Picture an aspartate on a loop, just after an arginine and an isoleucine: negative charge, positive charge and a hydrophobic side chain, all within three residues. It belongs to our target, a DUF3718 domain-containing protein from Echinimonadaceae, which we approach with a minibinder of 69 residues. Every effect on binding is a model's judgment of the interface, and the structures too are computed rather than measured.

Here is the target: MNKVCLTVAAATMGMASVATSTAAMDPYVENALVDICLSSQSNRVHTFKTTVASYRIDMQLVANNVVCNGEDIGSFAAEAGADRTANYIRSKQEGYVEVHDIAQKLAVTVPQA

And here is the starting binder, our first lead: SKEEYAYIYVKQMKANQDPETIELYVSMLVGFEVSLDTVLEAAKEVGVSESLKKRIIKRYKEFKKKFDQ

A model of the two together, with the target as the first chain:
């Protein structure tokens, strides 16, 4: 009389898999923006441009709206010492890019090694 | 497929209608050569408002012009 019922592992995802505030962004798109942020630190303008183009995202949209770890992507690149990439990004920004607009932008968190 | 991208991205834009979000997804749809007809069919399937539909059409035409330069 030792019929062991197979436990159905259909338990709800009430653990660490609970959806976070990233539910509004498609995972492919989120990864694309992380990749773009990472490439901005390379200080290789060609590499950065190629990365953005590979995702078919408009360069001015990136320069004006992407926020990496709470900083606009131009400042993010500059803090990494990527001055050539930072200068390129800032050359693509329109005249209304200001720090106070960061809260309404395309923000991602970039892993730190 | 392009039809899958259109459905997913229109659904995302319905869920988050921030201007930057709409520009992002529409830019990618144009860049991946998803036709406006395909995008509008997805919009019909998703059930977007006329207001959102008009914003998507406007941005699509703007990016199409920009990318064709």
């Amino acid at each position: 009389m030792n019929k062991v019922c197979l436990t159905v592992a259909a338990a709800t995802m009430g653990m660490a898999s609970v959806a976070t505030s990233t539910a509004a962004m498609d995972p492919y798109v989120e990864n694309a923006l992380v990749d773009i942020c990472l490439s901005s630190q390379s200080n290789r303008v060609h590499t950065f441009k190629t990365t953005v183009a590979s995702y078919r995202i408009d360069m001015q949209l990136v320069a004006n709206n992407v926020v990496c770890n709470g900083e606009d992507i131009g400042s993010f690149a500059a803090e990494a010492g990527a001055d050539r990439t930072a200068n390129y990004i800032r050359s693509k920004q329109e005249g209304y890019v200001e720090v106070h607009d960061i809260a309404q932008k395309l923000a991602v968190t970039v892993p730190q090694a | 497929s392009k039809e899958e991208y259109a459905y997913i991205y229109v659904k995302q834009m319905k869920a988050n209608q921030d201007p930057e979000t709409i520009e992002l997804y529409v830019s990618m749809l144009v860049g991946f050569e998803v036709s406006l007809d395909t995008v509008l069919e997805a919009a019909k399937e998703v059930g977007v408002s006329e207001s959102l539909k008009k914003r998507i059409i406007k941005r699509y035409k703007e990016f199409k012009k920009k990318f064709d330069q």

We begin in the binder's second helix with Phe32→Val. The starting design cannot be placed reliably on the target, so we cannot say what the phenylalanine touches. The mutant is a poorer predicted binder, and we set it aside. Its placement is also uncertain, leaving no contacts to explain why.

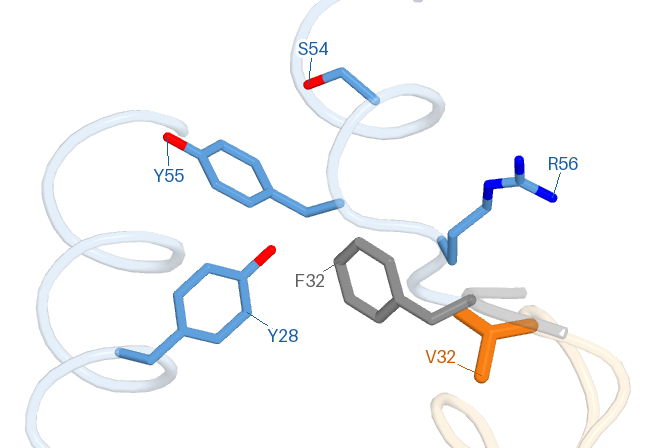
Phe32→Val near target Tyr28, Tyr55 and Arg56, with the old side chain gray, the new one orange and target residues blue. The close-ups each come from a single predicted structure, whose polar contacts are dashed; the description keeps to bonds found in a majority of the models.

In the first helix we try Gln12→Ser, again without knowing the old residue's partners. The predicted effect is negative. There is still no dependable binding mode to interpret, and the starting design remains the current lead.

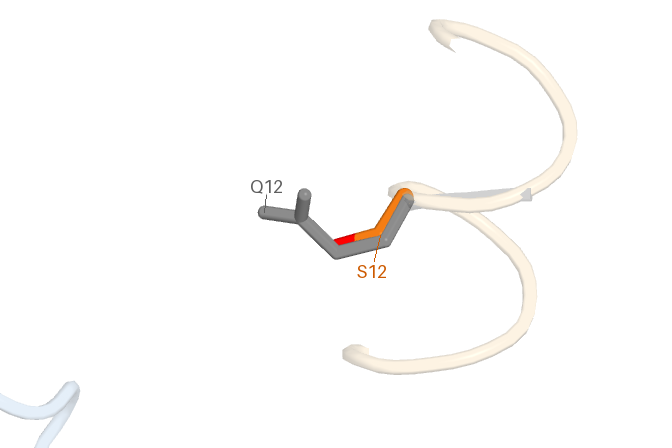
Gln12→Ser, with the old binder laid onto the new pose and no target residue close enough to draw.

Glu23→Asp shortens an acidic side chain in the second helix, its contacts likewise unknown. The modelled interface improves, and this mutant becomes the current lead. We now have a defined pose, with Asp23 against target Leu61. Since the charge is unchanged, the shorter reach may be what suits this spot.

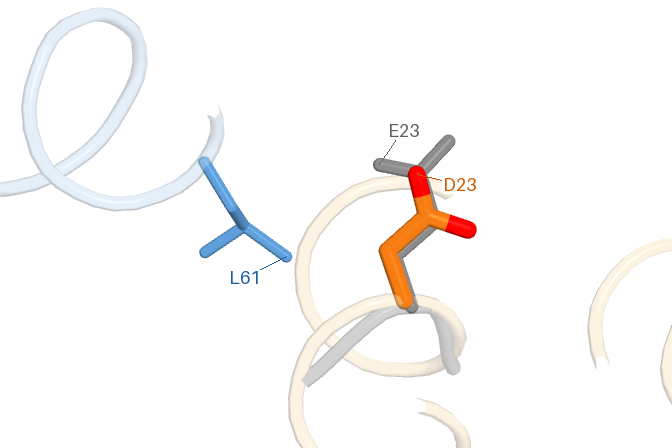
Glu23→Asp beside target Leu61.

Over in the fourth helix, Phe63→Trp enlarges a ring that rests on target Asp58, our loop aspartate. This is a far poorer predicted binder. The model can no longer position it with confidence, perhaps because the double ring needs more room than the site offers.

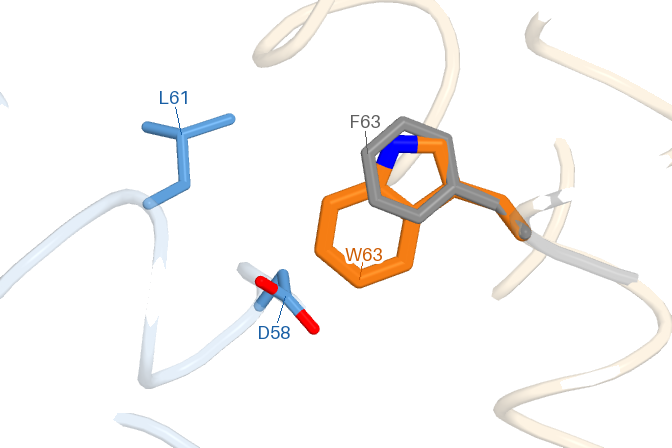
Phe63→Trp laid onto the earlier design's pose, with target Asp58 and Leu61.

Asp18→Asn removes the charge from a binder loop residue lying against target Gln104. The modelled interface deteriorates. Asparagine meets the same glutamine, so the contacts do not account for the difference.

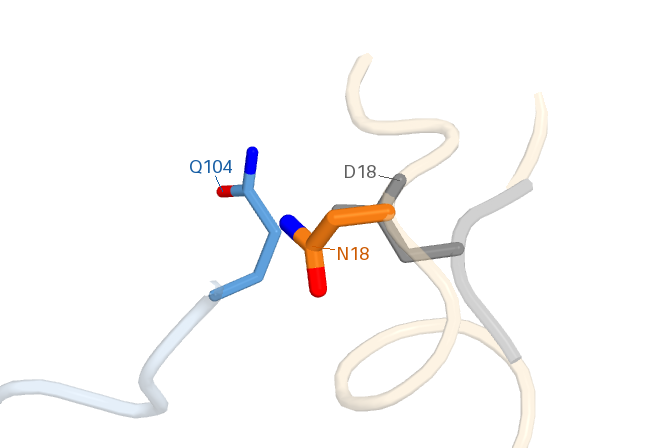
Asp18→Asn next to target Gln104.

Now take Glu20→Ala, in the second helix, where the glutamate contacts target Asn65 and Leu106. The predicted effect is strongly positive, and we carry the mutation forward. Alanine keeps both partners with just a methyl group. It probably spares the interface a long, charged side chain beside a leucine, and it also suits a helix.

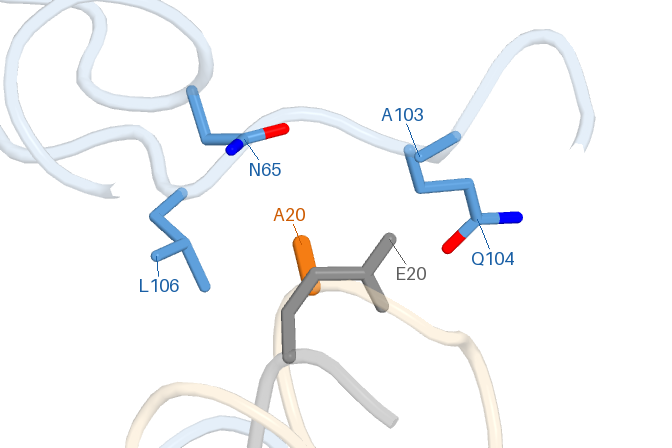
Glu20→Ala among target Asn65, Ala103, Gln104 and Leu106.

Asn16→Tyr changes a binder loop residue that only grazes target Ala23. We get a poorer predicted binder than the current lead. Yet the tyrosine lies against target Ala23 and Ala24 and hydrogen-bonds to the backbone of both, and of Met25. The cost is not visible here; added contacts do not guarantee a better prediction.

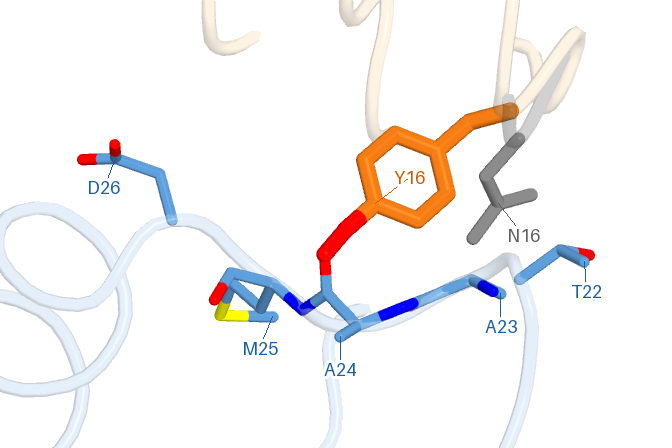
Asn16→Tyr along the target stretch from Thr22 to Asp26.

Back in the second helix, Ala20→Met lengthens the side chain facing target Asn65 and Leu106. The modelled interface deteriorates sharply. Methionine keeps those neighbours, but binder Tyr9, Asp23 and Leu24 lose their respective contacts with target Val29, Leu61 and Leu33. With both glutamate and methionine trailing alanine, size looks like the issue: a long side chain may prop the surfaces apart.

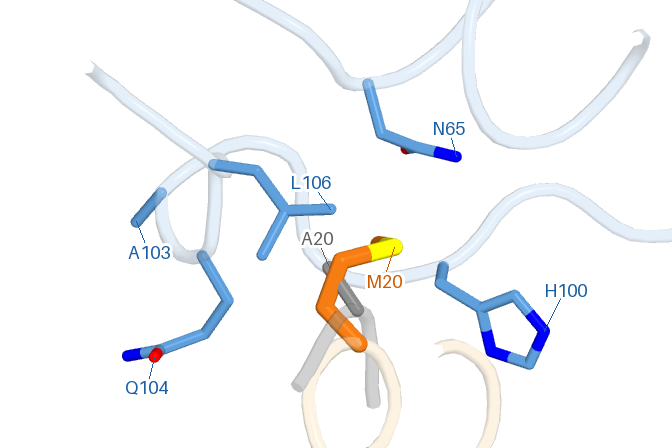
Ala20→Met with target Asn65, Gln104 and Leu106.

Lys66→Glu reverses a charge in the fourth helix. The lysine lies along target Asp58, forms a salt bridge with it, and hydrogen-bonds to target Gln60. The predicted effect is strongly negative. Glutamate puts like charges together at Asp58, and that repulsion plausibly explains why binder Phe67 also leaves Asp58 and binder Phe32 leaves target Tyr55.

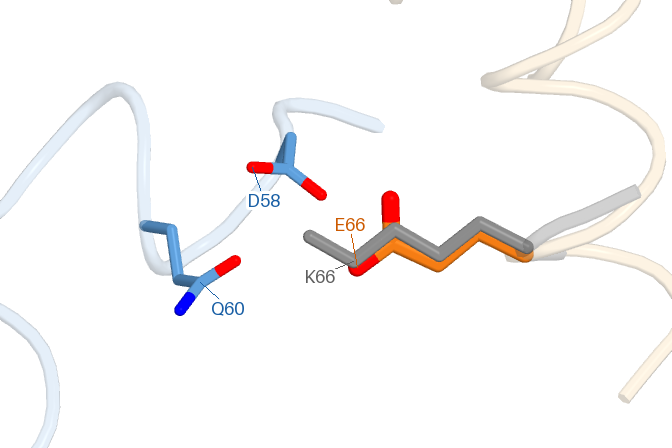
Lys66→Glu opposite target Asp58 and Gln60.

The next mutant combines Met28→Tyr and Phe32→His in the second helix with Arg55→Tyr in the fourth. On the target, the methionine touches Tyr28, Val29 and Ile57, the phenylalanine touches Tyr55 and Arg56, and the arginine just brushes His100. The result is a much poorer predicted binder.

The binder's new Tyr28 keeps the methionine's partners, its His32 retains only target Arg56, and its Tyr55 finds no lasting contact. Binder Tyr9 gains a hydrogen bond to target Asp26 and binder Phe67 reaches target Arg56, but binder Ser27 loses its bond to that arginine's backbone. The helix may sit differently, though we cannot blame any one mutation.

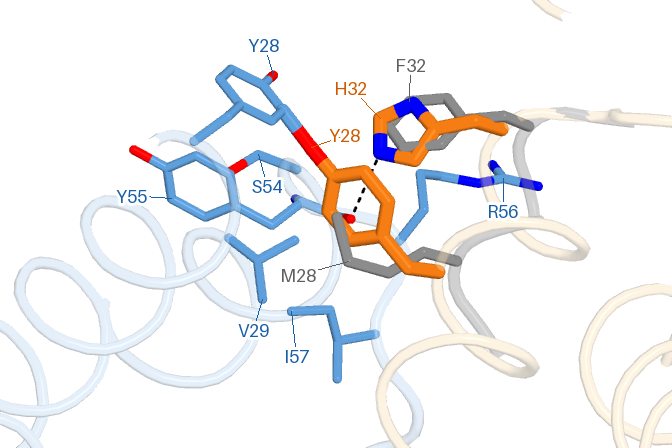
Met28→Tyr and Phe32→His, with target Tyr28, Val29, Tyr55, Arg56 and Ile57.

With Phe63→Leu, the ring against target Asp58 gives way to a branched aliphatic group. The modelled interface deteriorates greatly. Leucine makes no stable contact, while binder Leu24 parts from target Leu33 and binder Phe32 from target Tyr55. Hydrophobicity alone seems insufficient here; leucine may lack the reach.

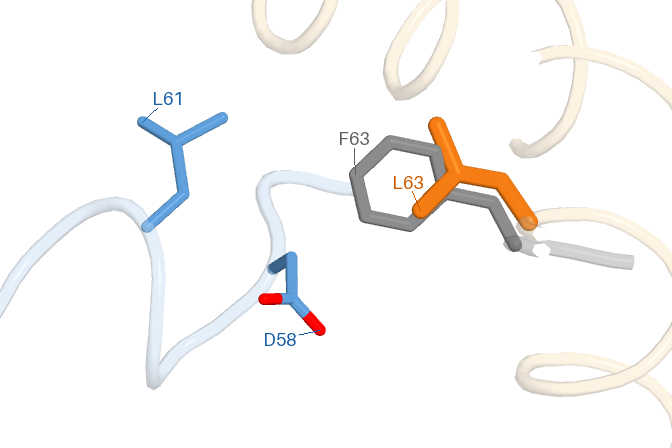
Phe63→Leu near target Asp58 and Leu61.

In the first helix, Ile8→Arg replaces a residue in only glancing contact with target Asp26. This mutant is a better predicted binder and takes over as the current lead. Arginine forms a salt bridge with Asp26, likely supplying a charge partner where isoleucine has little to offer.

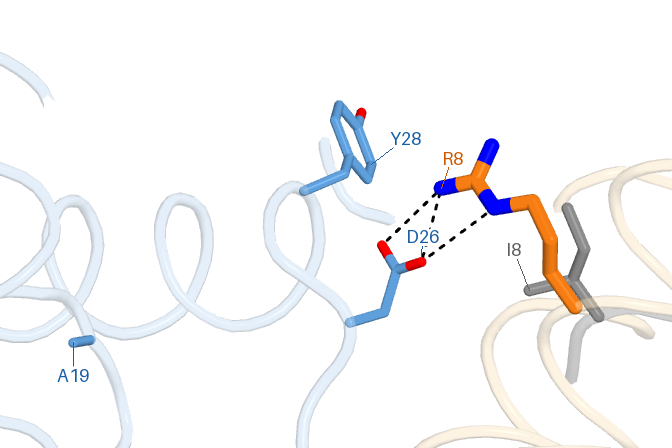
Ile8→Arg with target Ala19, Asp26 and Tyr28.

Asp18→Ser returns us to the binder loop, where the aspartate now only skims target Gln104. The predicted effect is about neutral, so aspartate stays. Serine does settle against the glutamine, apparently to little benefit.

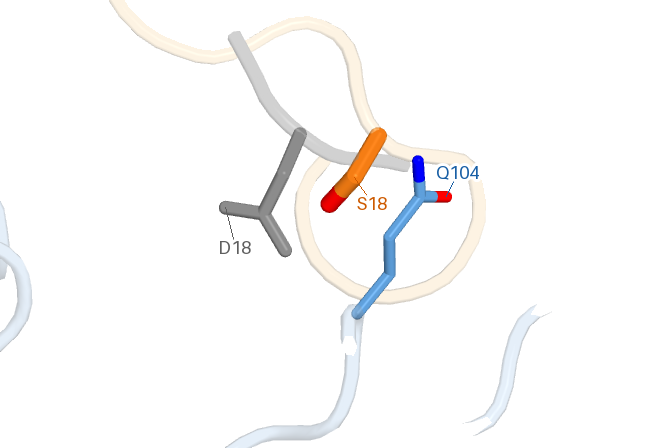
Asp18→Ser beside target Gln104.

Arg8→Lys exchanges the residue bridging to target Asp26 for another positive one. The modelled interface is essentially unchanged, and we keep arginine. Lysine makes the same salt bridge, which suggests that charge matters more here than the group carrying it.

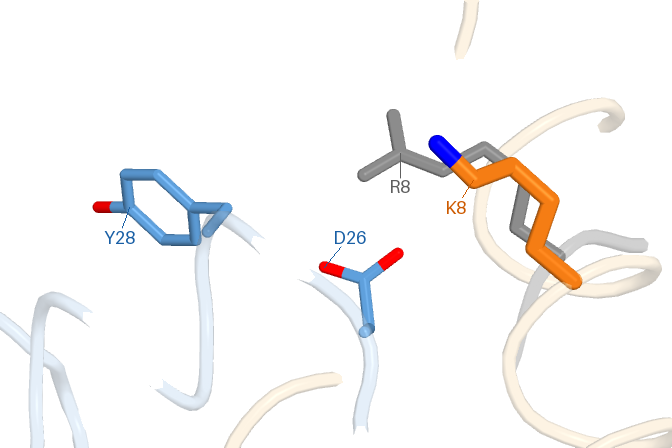
Arg8→Lys near target Asp26 and Tyr28.

Phe63→Lys puts a positive side chain in place of the ring resting on target Asp58. Here the predicted effect is negative. Lysine does form a salt bridge with Asp58, but binder Ser27 loses its hydrogen bond to that residue's backbone, binder Lys66 no longer packs against it, and binder Leu24 leaves target Leu33. The new pairing seems to come at its neighbours' expense.

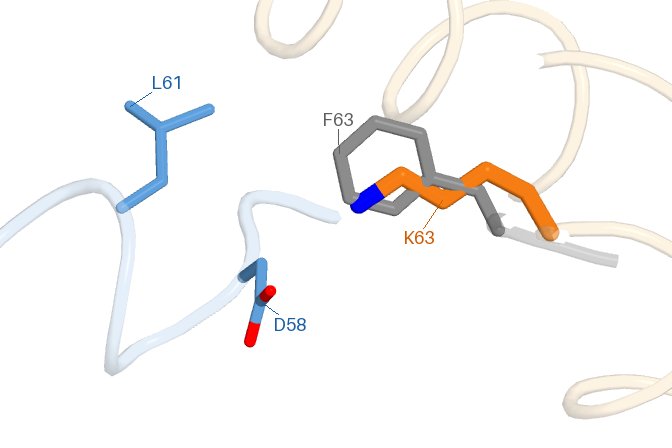
Phe63→Lys with target Asp58 and Leu61.

Now consider Asp18→Leu, Phe32→Tyr and Phe63→Met together. On the target, the old residues respectively brush Gln104, contact Tyr55 and Arg56, and rest on Asp58. The modelled interface improves, and all three mutations enter the current lead.

Leu18 lies against target Gln104. Tyr32 stays on target Arg56 and hydrogen-bonds to target Tyr28. Met63 maintains contact with target Asp58, although binder Phe67 loses its own. The added hydroxyl may help, and flexible, uncharged methionine may fit where tryptophan, leucine and lysine struggle, but no mutant separates these contributions.

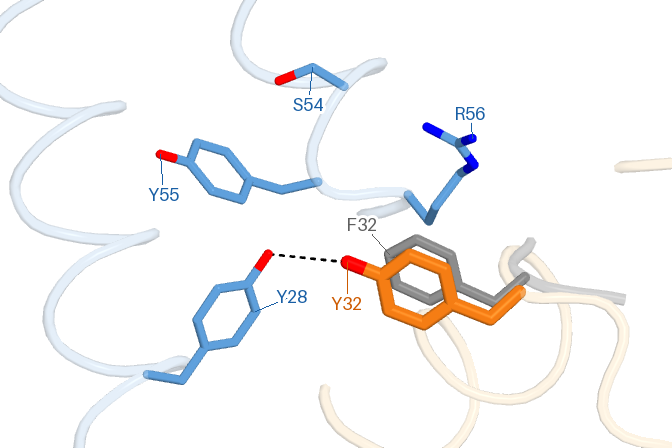
Phe32→Tyr among target Tyr28, Ser54, Tyr55 and Arg56.

Leu24→Trp, Tyr25→Arg and Gly31→Asp all fall in the second helix. The leucine nestles among target Val29, Leu33, Ile57, Leu61 and Leu106. The tyrosine touches target Asp26 and Val29 and hydrogen-bonds to the Asp26 backbone, while the glycine hardly reaches target Arg56. This mutant is a far poorer predicted binder, with no reliable placement. Crowding the hydrophobic patch, removing the tyrosine ring or adding charges could each be responsible.

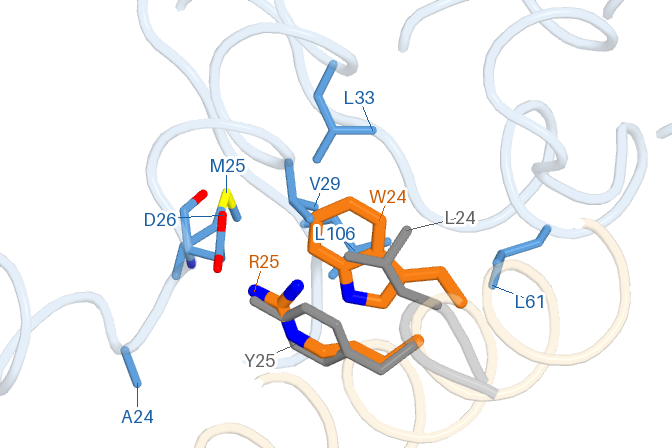
Leu24→Trp and Tyr25→Arg laid onto the earlier design's pose, with target Asp26, Val29, Leu33, Leu61 and Leu106.

So the best design overall carries Ile8→Arg, Asp18→Leu, Glu20→Ala, Glu23→Asp, Phe32→Tyr and Phe63→Met. It is a far better predicted binder than the start, with a confidently modelled interface.

Here is its sequence: SKEEYAYRYVKQMKANQLPATIDLYVSMLVGYEVSLDTVLEAAKEVGVSESLKKRIIKRYKEMKKKFDQ

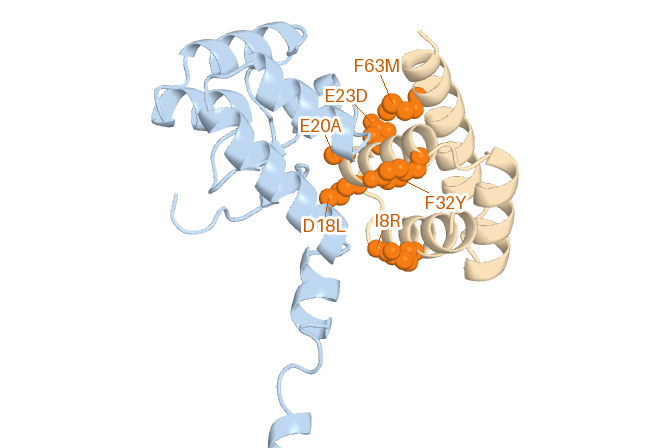
The whole final complex, with the target pale blue, the binder pale orange and side chains that differ from the start as orange spheres.

What does this target want? The predictions favor a hydrophobic face on the binder's second helix, with Leu24 in the patch around target Val29, Leu33 and Ile57, supported by binder Tyr25 and Met28, while binder Ser27 bonds to the backbone of target Arg56 and Asp58. That picture rests mainly on contacts, since none of these positions is varied alone. On the same helix, the predictions favor a small alanine at 20, aspartate over glutamate at 23, and phenylalanine or tyrosine at 32.

Around that core, they favor positive partners for the target's aspartates: arginine or lysine at binder position 8 for Asp26, and lysine at 66 for Asp58. Binder position 63 does best with phenylalanine or, in combination at least, methionine. They disfavor long side chains at 20, an acid at 66, tyrosine at 16, and tryptophan, leucine or lysine at 63, where even a new salt bridge does not make up for the packing lost around it.